# Reading a nanobody interface with a MarR family regulator

The target is a DNA-binding transcriptional regulator of the MarR family from Actinomycetes, and the sequence used may be a single domain of it.

Target sequence: MRWFDARERAAWEGFLTVSAKLNRRIEQQLKADAGLSHQQYEVLARLSGAPDGQLRMTDLADAALTSKSGLTYQVAQLEKAGYVTRKSCPSDDRGVVATLTPAGWAKVKATAPGHVRLVRDLFRDGLTEEQFHGLAEGIAALLARLSTE

Starting nanobody (VHH), 124 residues: DVQLVESGGGLVQPGGSLRLSCAASGFTDDVFAYGWFRQAPGKEREFIGAINMFFGGIYYAVSEKGRFTISRDNSKNTLYLQMNSLRPEDTAVYYCAALIETGDASDPENFDYWGQGTLVTVSS

Here is the predicted structure of the unmutated complex.
């Protein structure tokens, strides 16, 4: 099995580099503007889009790009900060539901617009429609392959 | 000027399907969520589902049981509501709405802009 040719290597190394640089810029912005890690912001953002500002922890784990144990830690930190509460669901003895508090809603309101603007600037606005279309199709194909674990 | 214009309503037989559209114009990138609601005669507006514009999540009322699908064409800033397996109790005026500021998108009282509505009649 041989390694990538020059074009394939440029794409592979570029993907890793772009991912690392994007993550660094996002972490820097969220820490500076909100005192949040990227994972913490993603938890708050996901809850803010759900009805009543709440999701079961299992559903939140599927959405939040982290392991279940990593998620539990981040939710605990957000609960300590007063942004989230957790409750056991009476109808599902093993279910735990995370809910945004009023302070959590206010935090998303303060943080989300600047974050969305940054992500669009870094990820979308520098690409032509043709370039973005190709990228989106490539990502979808890779996600489909990786989701058959 | 900010506008939401629903279309695609009409008369459909039970078990049928219908696709509603909501053309949004005059909005900036600051819309937090777009929602679909309906109102049957003598009833309050009922949440169907919403798409969060800040992270792309789509959420549905529990009662819909997978019969309805929300989607969006970003290039045309148009939202869609695909309704399948329609029943007479789905007869209502269907509205799209926009929530500008961060808030619970399942609560109609939080929405800032509303379309005029499109009537869906499901007759047996």
């Amino acid at each position: 099995m041989r390694w990538f040719d020059a074009r394939e290597r440029a794409a592979w190394e570029g993907f890793l580099t772009v991912s690392a640089k994007l993550n660094r810029r996002i972490e820097q912005q969220l820490k500076a503007d909100a005192g949040l890690s990227h994972q913490q912001y993603e938890v708050l953002a996901r809850l803010s889009g759900a009805p009543d500002g709440q999701l079961r922890m299992t559903d939140l784990a599927d959405a939040a790009l982290t392991s279940k144990s990593g998620l539990t830690y981040q939710v605990a930190q957000l609960e300590k900060a007063g942004y989230v509460t957790r409750k056991s669901c009476p109808s599902d003895d093993r279910g735990v539901v995370a809910t945004l508090t009023p302070a959590g809603w206010a935090k998303v309101k303060a943080t989300a617009p600047g974050h969305v603007r940054l992500v669009r600037d870094l990820f979308r606005d520098g690409l032509t429609e043709e370039q973005f279309h190709g990228l989106a199709e490539g990502i979808a194909a890779l996600l489909a392959r990786l989701s058959t674990e | 000027d900010v506008q939401l214009v629903e279309s695609g309503g009409g008369l459909v037989q039970p078990g049928g399907s219908l696709r509603l559209s909501c053309a949004a114009s005059g909005f900036t990138d600051d819309v937090f969520a777009y929602g679909w609601f309906r109102q049957a005669p003598g009833k309050e507006r009922e949440f169907i589902g919403a798409i969060n514009m800040f992270f792309g999540g789509i959420y549905y009322a529990v009662s819909e049981k997978g019969r309805f699908t929300i989607s969006r064409d970003n290039s045309k800033n148009t939202l869609y509501l695909q309704m399948n397996s329609l029943r007479p109790e789905d007869t209502a005026v269907y509205y799209c709405a926009a929530l500008i500021e961060t808030g619970d998108a399942s609560d109609p009282e939080n929405f800032d802009y509303w379309g005029q509505g499109t009537l869906v009649t499901v007759s047996s």

The site on the target spans a helical stretch from Tyr41 to Gly49, the loop of Ala50, Pro51 and Asp52, the strand residue Leu55, and a second helical stretch bearing Trp105, Val108, Lys109 and Ala112.

Nothing here is measured experimentally: structures and binding effects alike are computational predictions. Each mutant is built on, and compared with, the best design so far, called the baseline.

## 1. F54T and Y59D

In the binder's CDR2, Phe54 rests on the target's Ala112 and Pro113. Binder Tyr59 covers target Gly49, Ala50 and Pro51 and hydrogen-bonds to the backbone of Arg46. What happens when F54T and Y59D replace both rings with small polar groups?

Computed binding goes down. The mutant cannot be placed reliably on the target, so lost packing is only a plausible cause, and either mutation could be responsible.

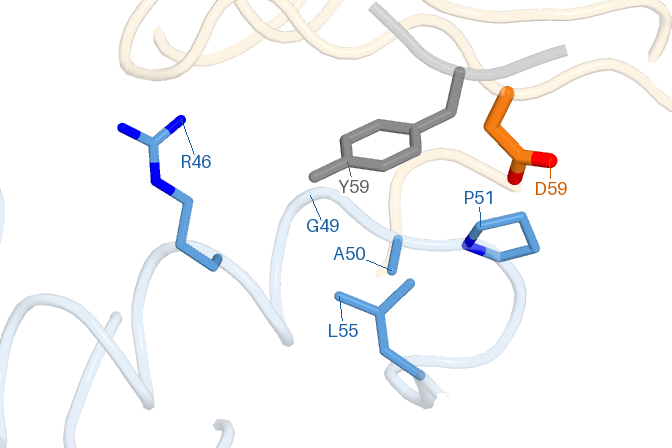
Y59D, with the old side chain in gray, the new one in orange, and target Arg46, Gly49, Ala50, Pro51 and Leu55 in blue. Throughout, dashed lines are the polar contacts of just the one model drawn; only those that persist from model to model count as bonds in the text.

## 2. T102N

Thr102, in the binder's CDR3, lies against target Trp105, Val108 and Lys109. How does the more polar amide of T102N fare there?

This mutant is a poorer predicted binder. Its contacts are uncertain, but an amide probably suits a surface of ring and chain carbons less well than threonine, which has a methyl group.

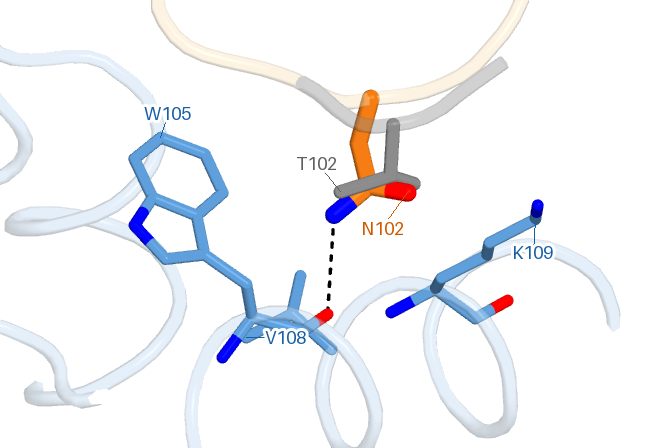
T102N beside target Trp105, Val108 and Lys109.

## 3. N52D

The binder's Asn52, in CDR2, sits against target Gly49. N52D keeps its shape and adds a negative charge. Does that matter?

It is expected to hurt. No dependable structure emerges, though the cost may come from partly burying a charge against glycine, which cannot balance it.

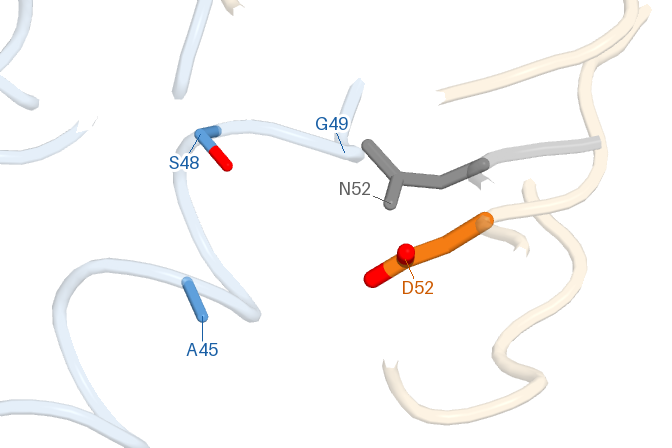
N52D near target Ala45, Ser48 and Gly49.

## 4. F54V and S106K

F54V shrinks the binder side chain lying on target Ala112 and Pro113, while S106K puts a long, positive one where CDR3 meets target Pro51. Which way does the prediction move?

Computed binding drops, and the model settles on no clear arrangement. Valine may fall short of the helix, or lysine may fit badly beside the loop.

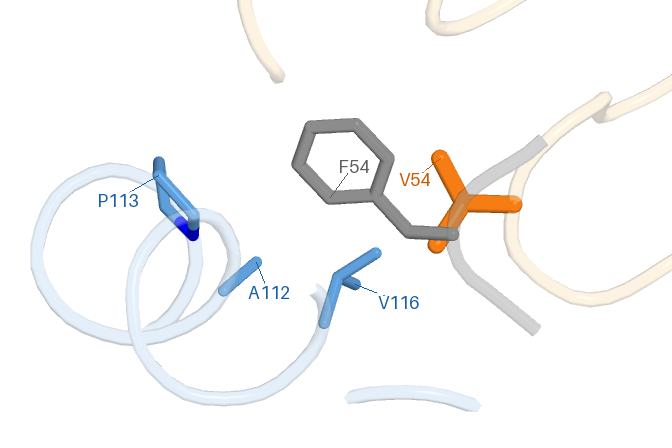
F54V with target Ala112, Pro113 and Val116.

## 5. Y59F and T102E

Y59F removes the hydroxyl from the binder tyrosine that bonds to the target's Arg46 backbone. T102E puts an acid at the position touching target Trp105, Val108 and Lys109. Is a possible salt bridge worth a hydrogen bond?

Together the mutations make a poorer predicted binder. With no trustworthy geometry, there is no evidence that a bridge forms. The missing hydroxyl and a charge on a largely nonpolar patch are both suspects.

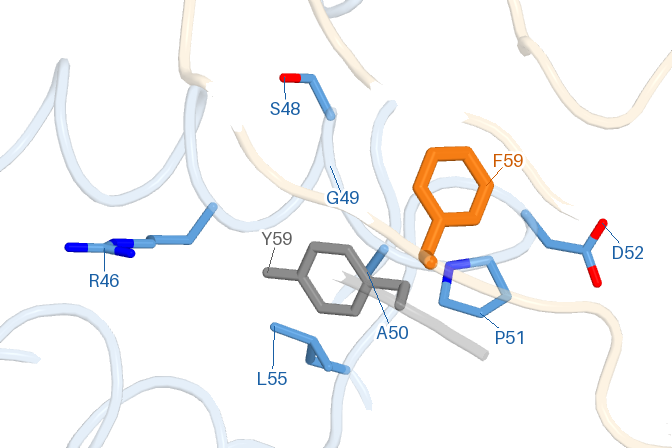
Y59F among target residues including Arg46, Gly49, Ala50 and Pro51.

## 6. S106V

Binder Ser106 touches the nonpolar ring of target Pro51. What does S106V, a hydrophobic replacement, do on its own?

Computed binding falls. The new contacts cannot be established, but the position may need something small or polar, which would also fit the lysine result.

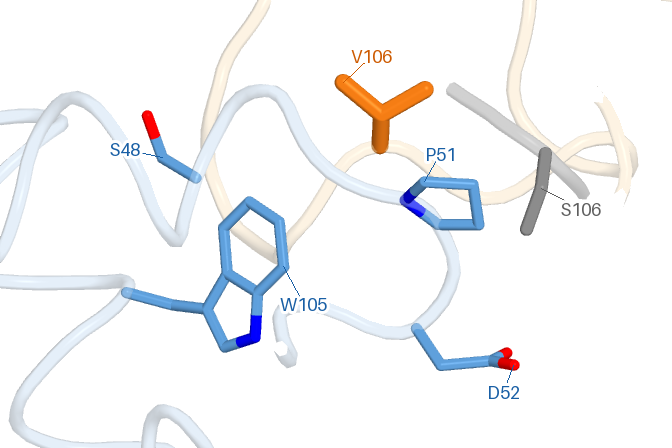
S106V, overlaid on the baseline's pose, near target Ser48, Pro51, Asp52 and Trp105.

## 7. F54I and G103F

F54I offers target Ala112 and Pro113 a branched chain in place of a ring. G103F adds a ring in CDR3, where the binder's glycine only grazes target Ser48 and Trp105. How does that trade work out?

The pair is expected to hurt, and the mutant's placement is unresolved. Isoleucine may cover less of the helix, or phenylalanine may crowd a loop that relies on glycine's flexibility.

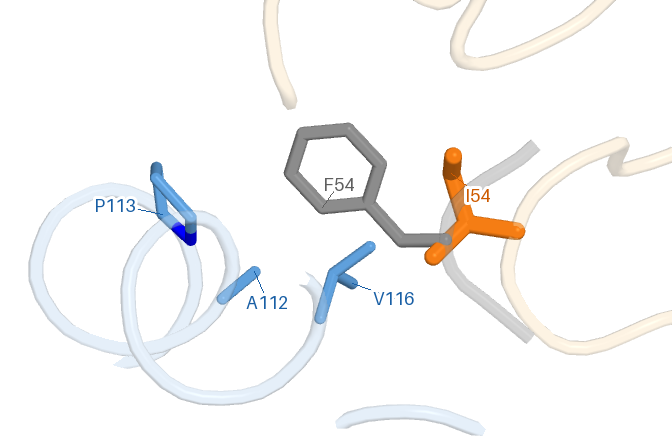
F54I facing target Ala112, Pro113 and Val116.

## 8. F55L and S106Y

Binder Phe55, in CDR2, leans on target Ala45 and Arg46, and binder Ser106 on target Pro51. What if F55L makes the first smaller and S106Y makes the second larger?

The result is a poorer predicted binder, with no reliable structure to explain it. Tyrosine may be too bulky for position 106, although the lost ring at 55 could also matter.

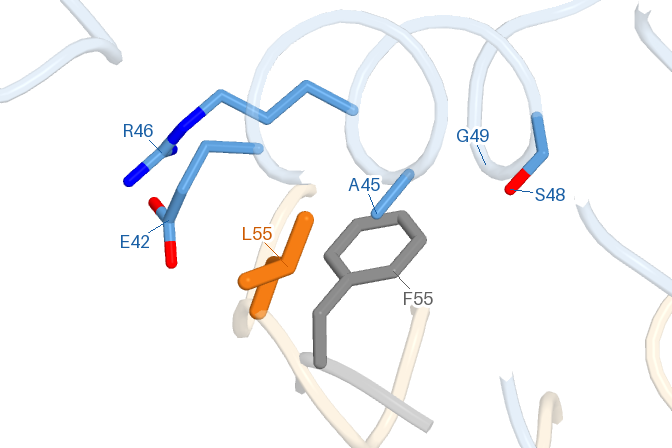
F55L beside target Glu42, Ala45, Arg46, Ser48 and Gly49.

## 9. F54W and A105I

The baseline is still the starting design. F54W enlarges the binder ring on target Ala112 and Pro113, and A105I extends a CDR3 alanine that has no consistent contact. What does the added bulk do?

Computed binding goes up, and both mutations enter the baseline. Binder Trp54 reaches target Val116, while binder Ile105 settles on target Ala50 and Pro51. Elsewhere, binder Phe55 gains a backbone hydrogen bond with target Arg46, and binder Thr102 loses its packing against target Trp105. Wider nonpolar contact is the likely benefit, but neither mutation can be credited alone.

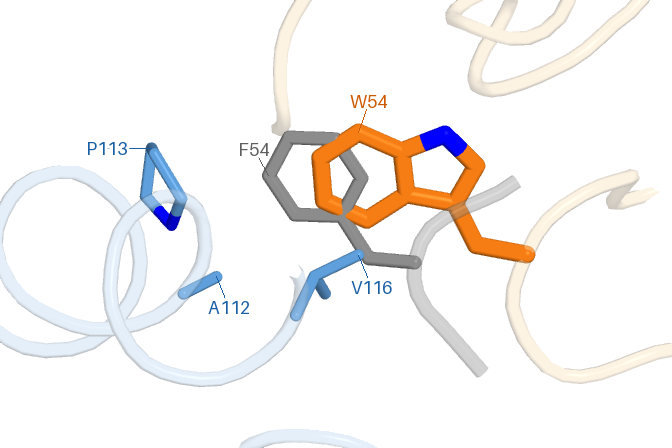
F54W with target Ala112, Pro113 and Val116.

## 10. F55T and Y59W

Binder Phe55 now touches target Ala45 and has that backbone bond with Arg46, while binder Tyr59 covers target Gly49, Ala50 and Pro51. What follows when F55T removes one ring and Y59W enlarges the other?

This is a far poorer predicted binder, and its position on the target is uncertain. Threonine may leave a gap against the helix, and tryptophan may be too broad for its place by the loop.

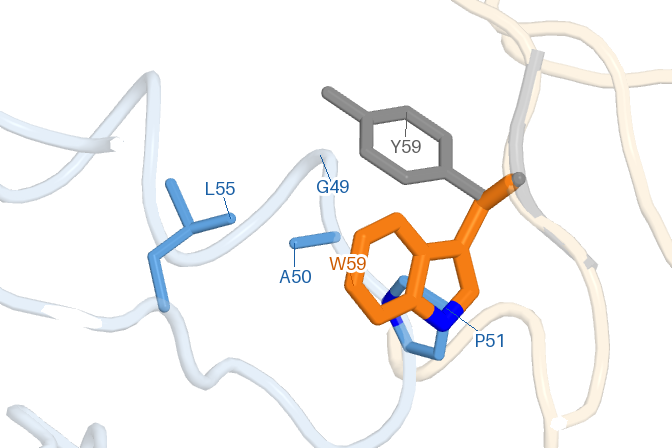
Y59W, overlaid on the baseline's pose, beside target Gly49, Ala50, Pro51 and Leu55.

## 11. Y59N and T102Q

In this baseline, binder Thr102 only brushes target Ser48, Val108, Lys109 and Ala112. T102Q lengthens it, and Y59N swaps the ring over target Gly49 to Pro51 for a short amide. How do two amides fare?

Computed binding drops steeply. No contacts can be assigned with confidence, but both mutations plausibly put polar groups where nonpolar packing is preferred.

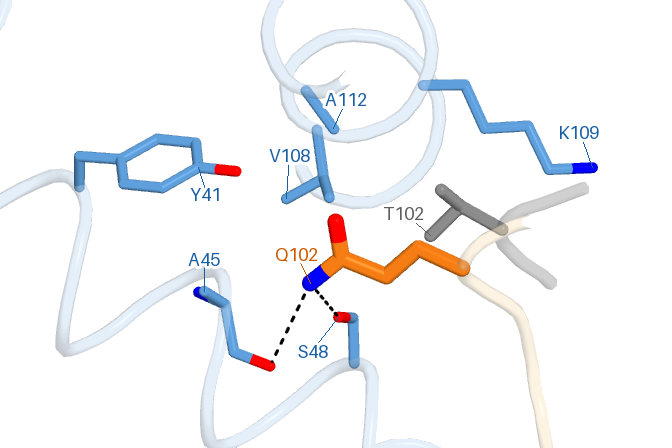
T102Q among target residues including Ser48, Val108, Lys109 and Ala112.

## 12. T102I

Take the same loosely engaged threonine, next to target Val108 and Lys109. T102I keeps its branching and exchanges the hydroxyl for an ethyl group. What should we expect?

The mutant is a far better predicted binder and becomes the baseline. Binder Ile102 fits against target Trp105, Val108 and Lys109, and binder Trp54 picks up target Pro113. This mutation comes alone, so the gain belongs to it. Isoleucine probably matches the surface formed by the indole, the valine and the lysine's carbon chain, which would also explain the results with asparagine, glutamate and glutamine.

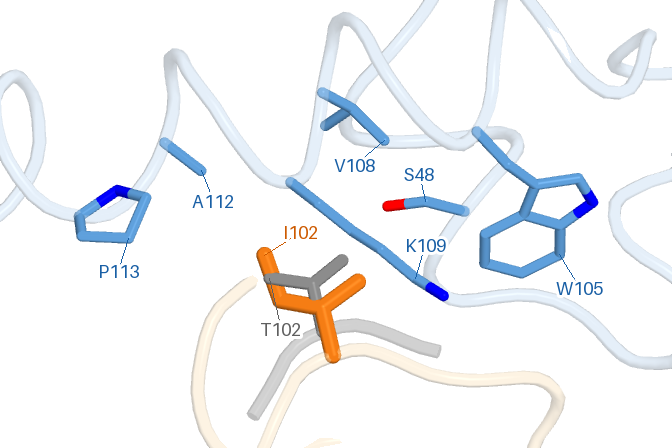
T102I with target residues including Trp105, Val108 and Lys109.

## 13. Y59T and G103V

Y59T shortens the binder residue spanning target Gly49, Ala50 and Pro51. G103V adds a side chain where the binder skims target Ser48 and Trp105. Where does the balance fall?

The combination is expected to hurt. Binder Thr59 hydrogen-bonds to the backbone of target Gly49 but keeps its packing only with Pro51, and binder Val103 makes no more than glancing contact. Binder Glu101 gains a salt bridge to target Lys109, and binder Ile105 reaches target Gly49. Lost ring coverage or strain at position 103 may outweigh these additions.

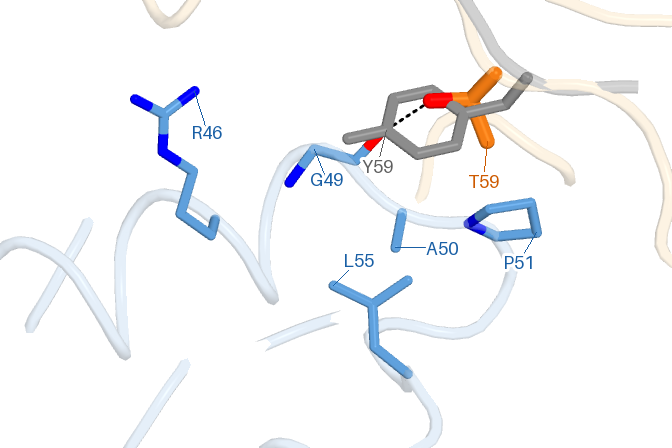
Y59T beside target Arg46, Gly49, Ala50, Pro51 and Leu55.

## 14. I102Q

Binder Ile102 rests on target Trp105, Val108 and Lys109. How does I102Q, with its longer reach and ability to hydrogen-bond, compare?

Computed binding goes down sharply. Binder Gln102 bonds to target Ser48 but gives up the packing on all three residues, and binder Trp54 loses target Pro113. One hydrogen bond apparently cannot repay that much nonpolar contact.

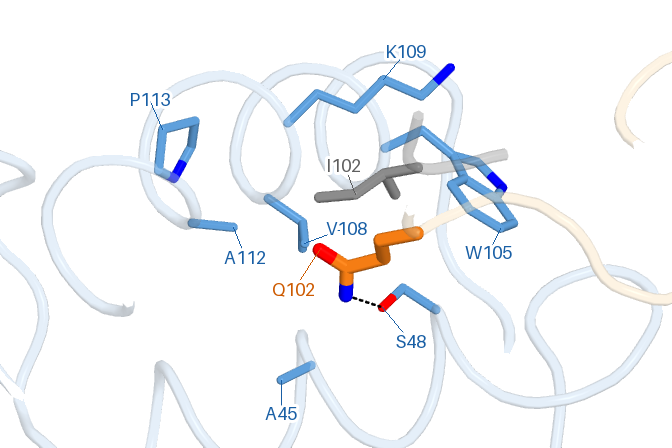
I102Q among target residues including Ser48, Trp105, Val108 and Lys109.

## 15. G57D and D104N

Binder Gly57, in CDR2, has no lasting contact. Binder Asp104, in CDR3, touches target Trp105 and Asp52, bonding to the latter's backbone while lying near its negative charge. What happens when G57D adds one acid and D104N removes another?

The mutant is a better predicted binder, and both mutations are kept. Binder Asp57 forms a salt bridge with target Arg46. Binder Asn104 retains the backbone bond and the contact with target Trp105, and adds a hydrogen bond to target Asp52.

Nearby, binder Phe32 gains packing on target Ser48 and Gly49, as does binder Phe55 on target Arg46, while binder Trp54 and Tyr59 lose target Pro113 and Gly49, respectively. Better charge matching is the likely reason for the gain, though each mutation's share is unknown.

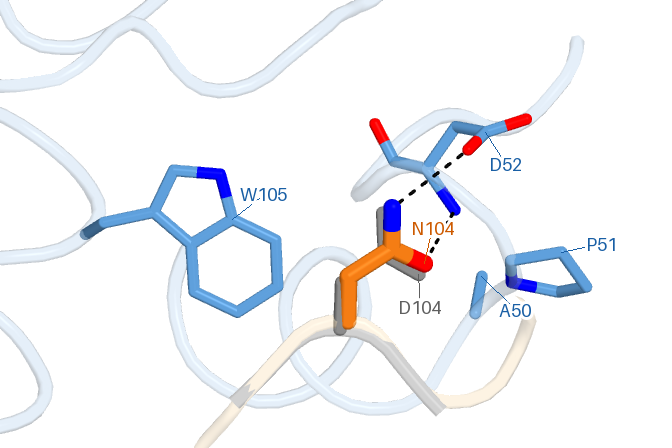
D104N with target Ala50, Pro51, Asp52 and Trp105.

## What this target wants from a binder

The best design of the series carries F54W, G57D, T102I, D104N and A105I. It is a far better predicted binder than the start, and its interface is modelled with confidence.

Final sequence: DVQLVESGGGLVQPGGSLRLSCAASGFTDDVFAYGWFRQAPGKEREFIGAINMWFGDIYYAVSEKGRFTISRDNSKNTLYLQMNSLRPEDTAVYYCAALIEIGNISDPENFDYWGQGTLVTVSS

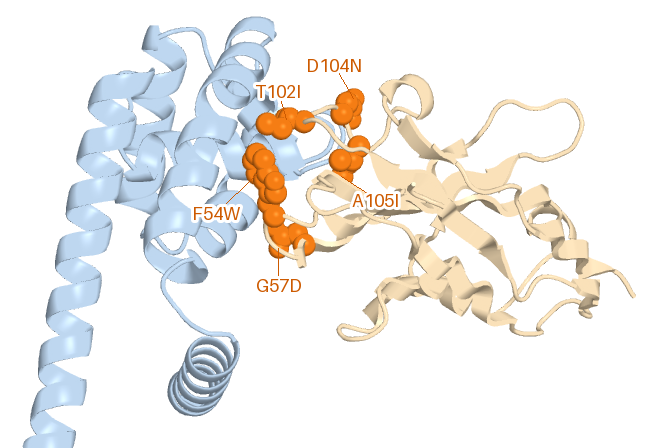
The final complex, with the target in pale blue, the binder in pale orange and the side chains that differ from the start as orange spheres.

Most clearly, the predictions favor a branched hydrophobic side chain at binder position 102, against target Trp105, Val108 and Lys109. They also favor, as a pair, binder Trp54 by target Ala112 and binder Ile105 on target Ala50 and Pro51. A second favored pair is an acid at binder 57, facing target Arg46, and a neutral amide at binder 104, facing target Asp52.

Several original binder residues complete the modelled interface. Phe55 lies on target Ala45 and Arg46, and binder Tyr59 on target Ala50, Pro51 and Leu55. Binder Phe32 and Asn52 meet target Gly49, and the binder's framework Phe47 meets target Pro51. Small, polar binder Ser106 touches the same proline and hydrogen-bonds to target Asp52.

On the binder, single mutations argue against an amide at 102, an acid at 52 and valine at 106. Computed binding also falls whenever position 54 shrinks or Phe55, Tyr59 or Gly103 is replaced. Those changes always come with a second mutation, so the predictions favor keeping the rings and the glycine, but with less certainty about each one.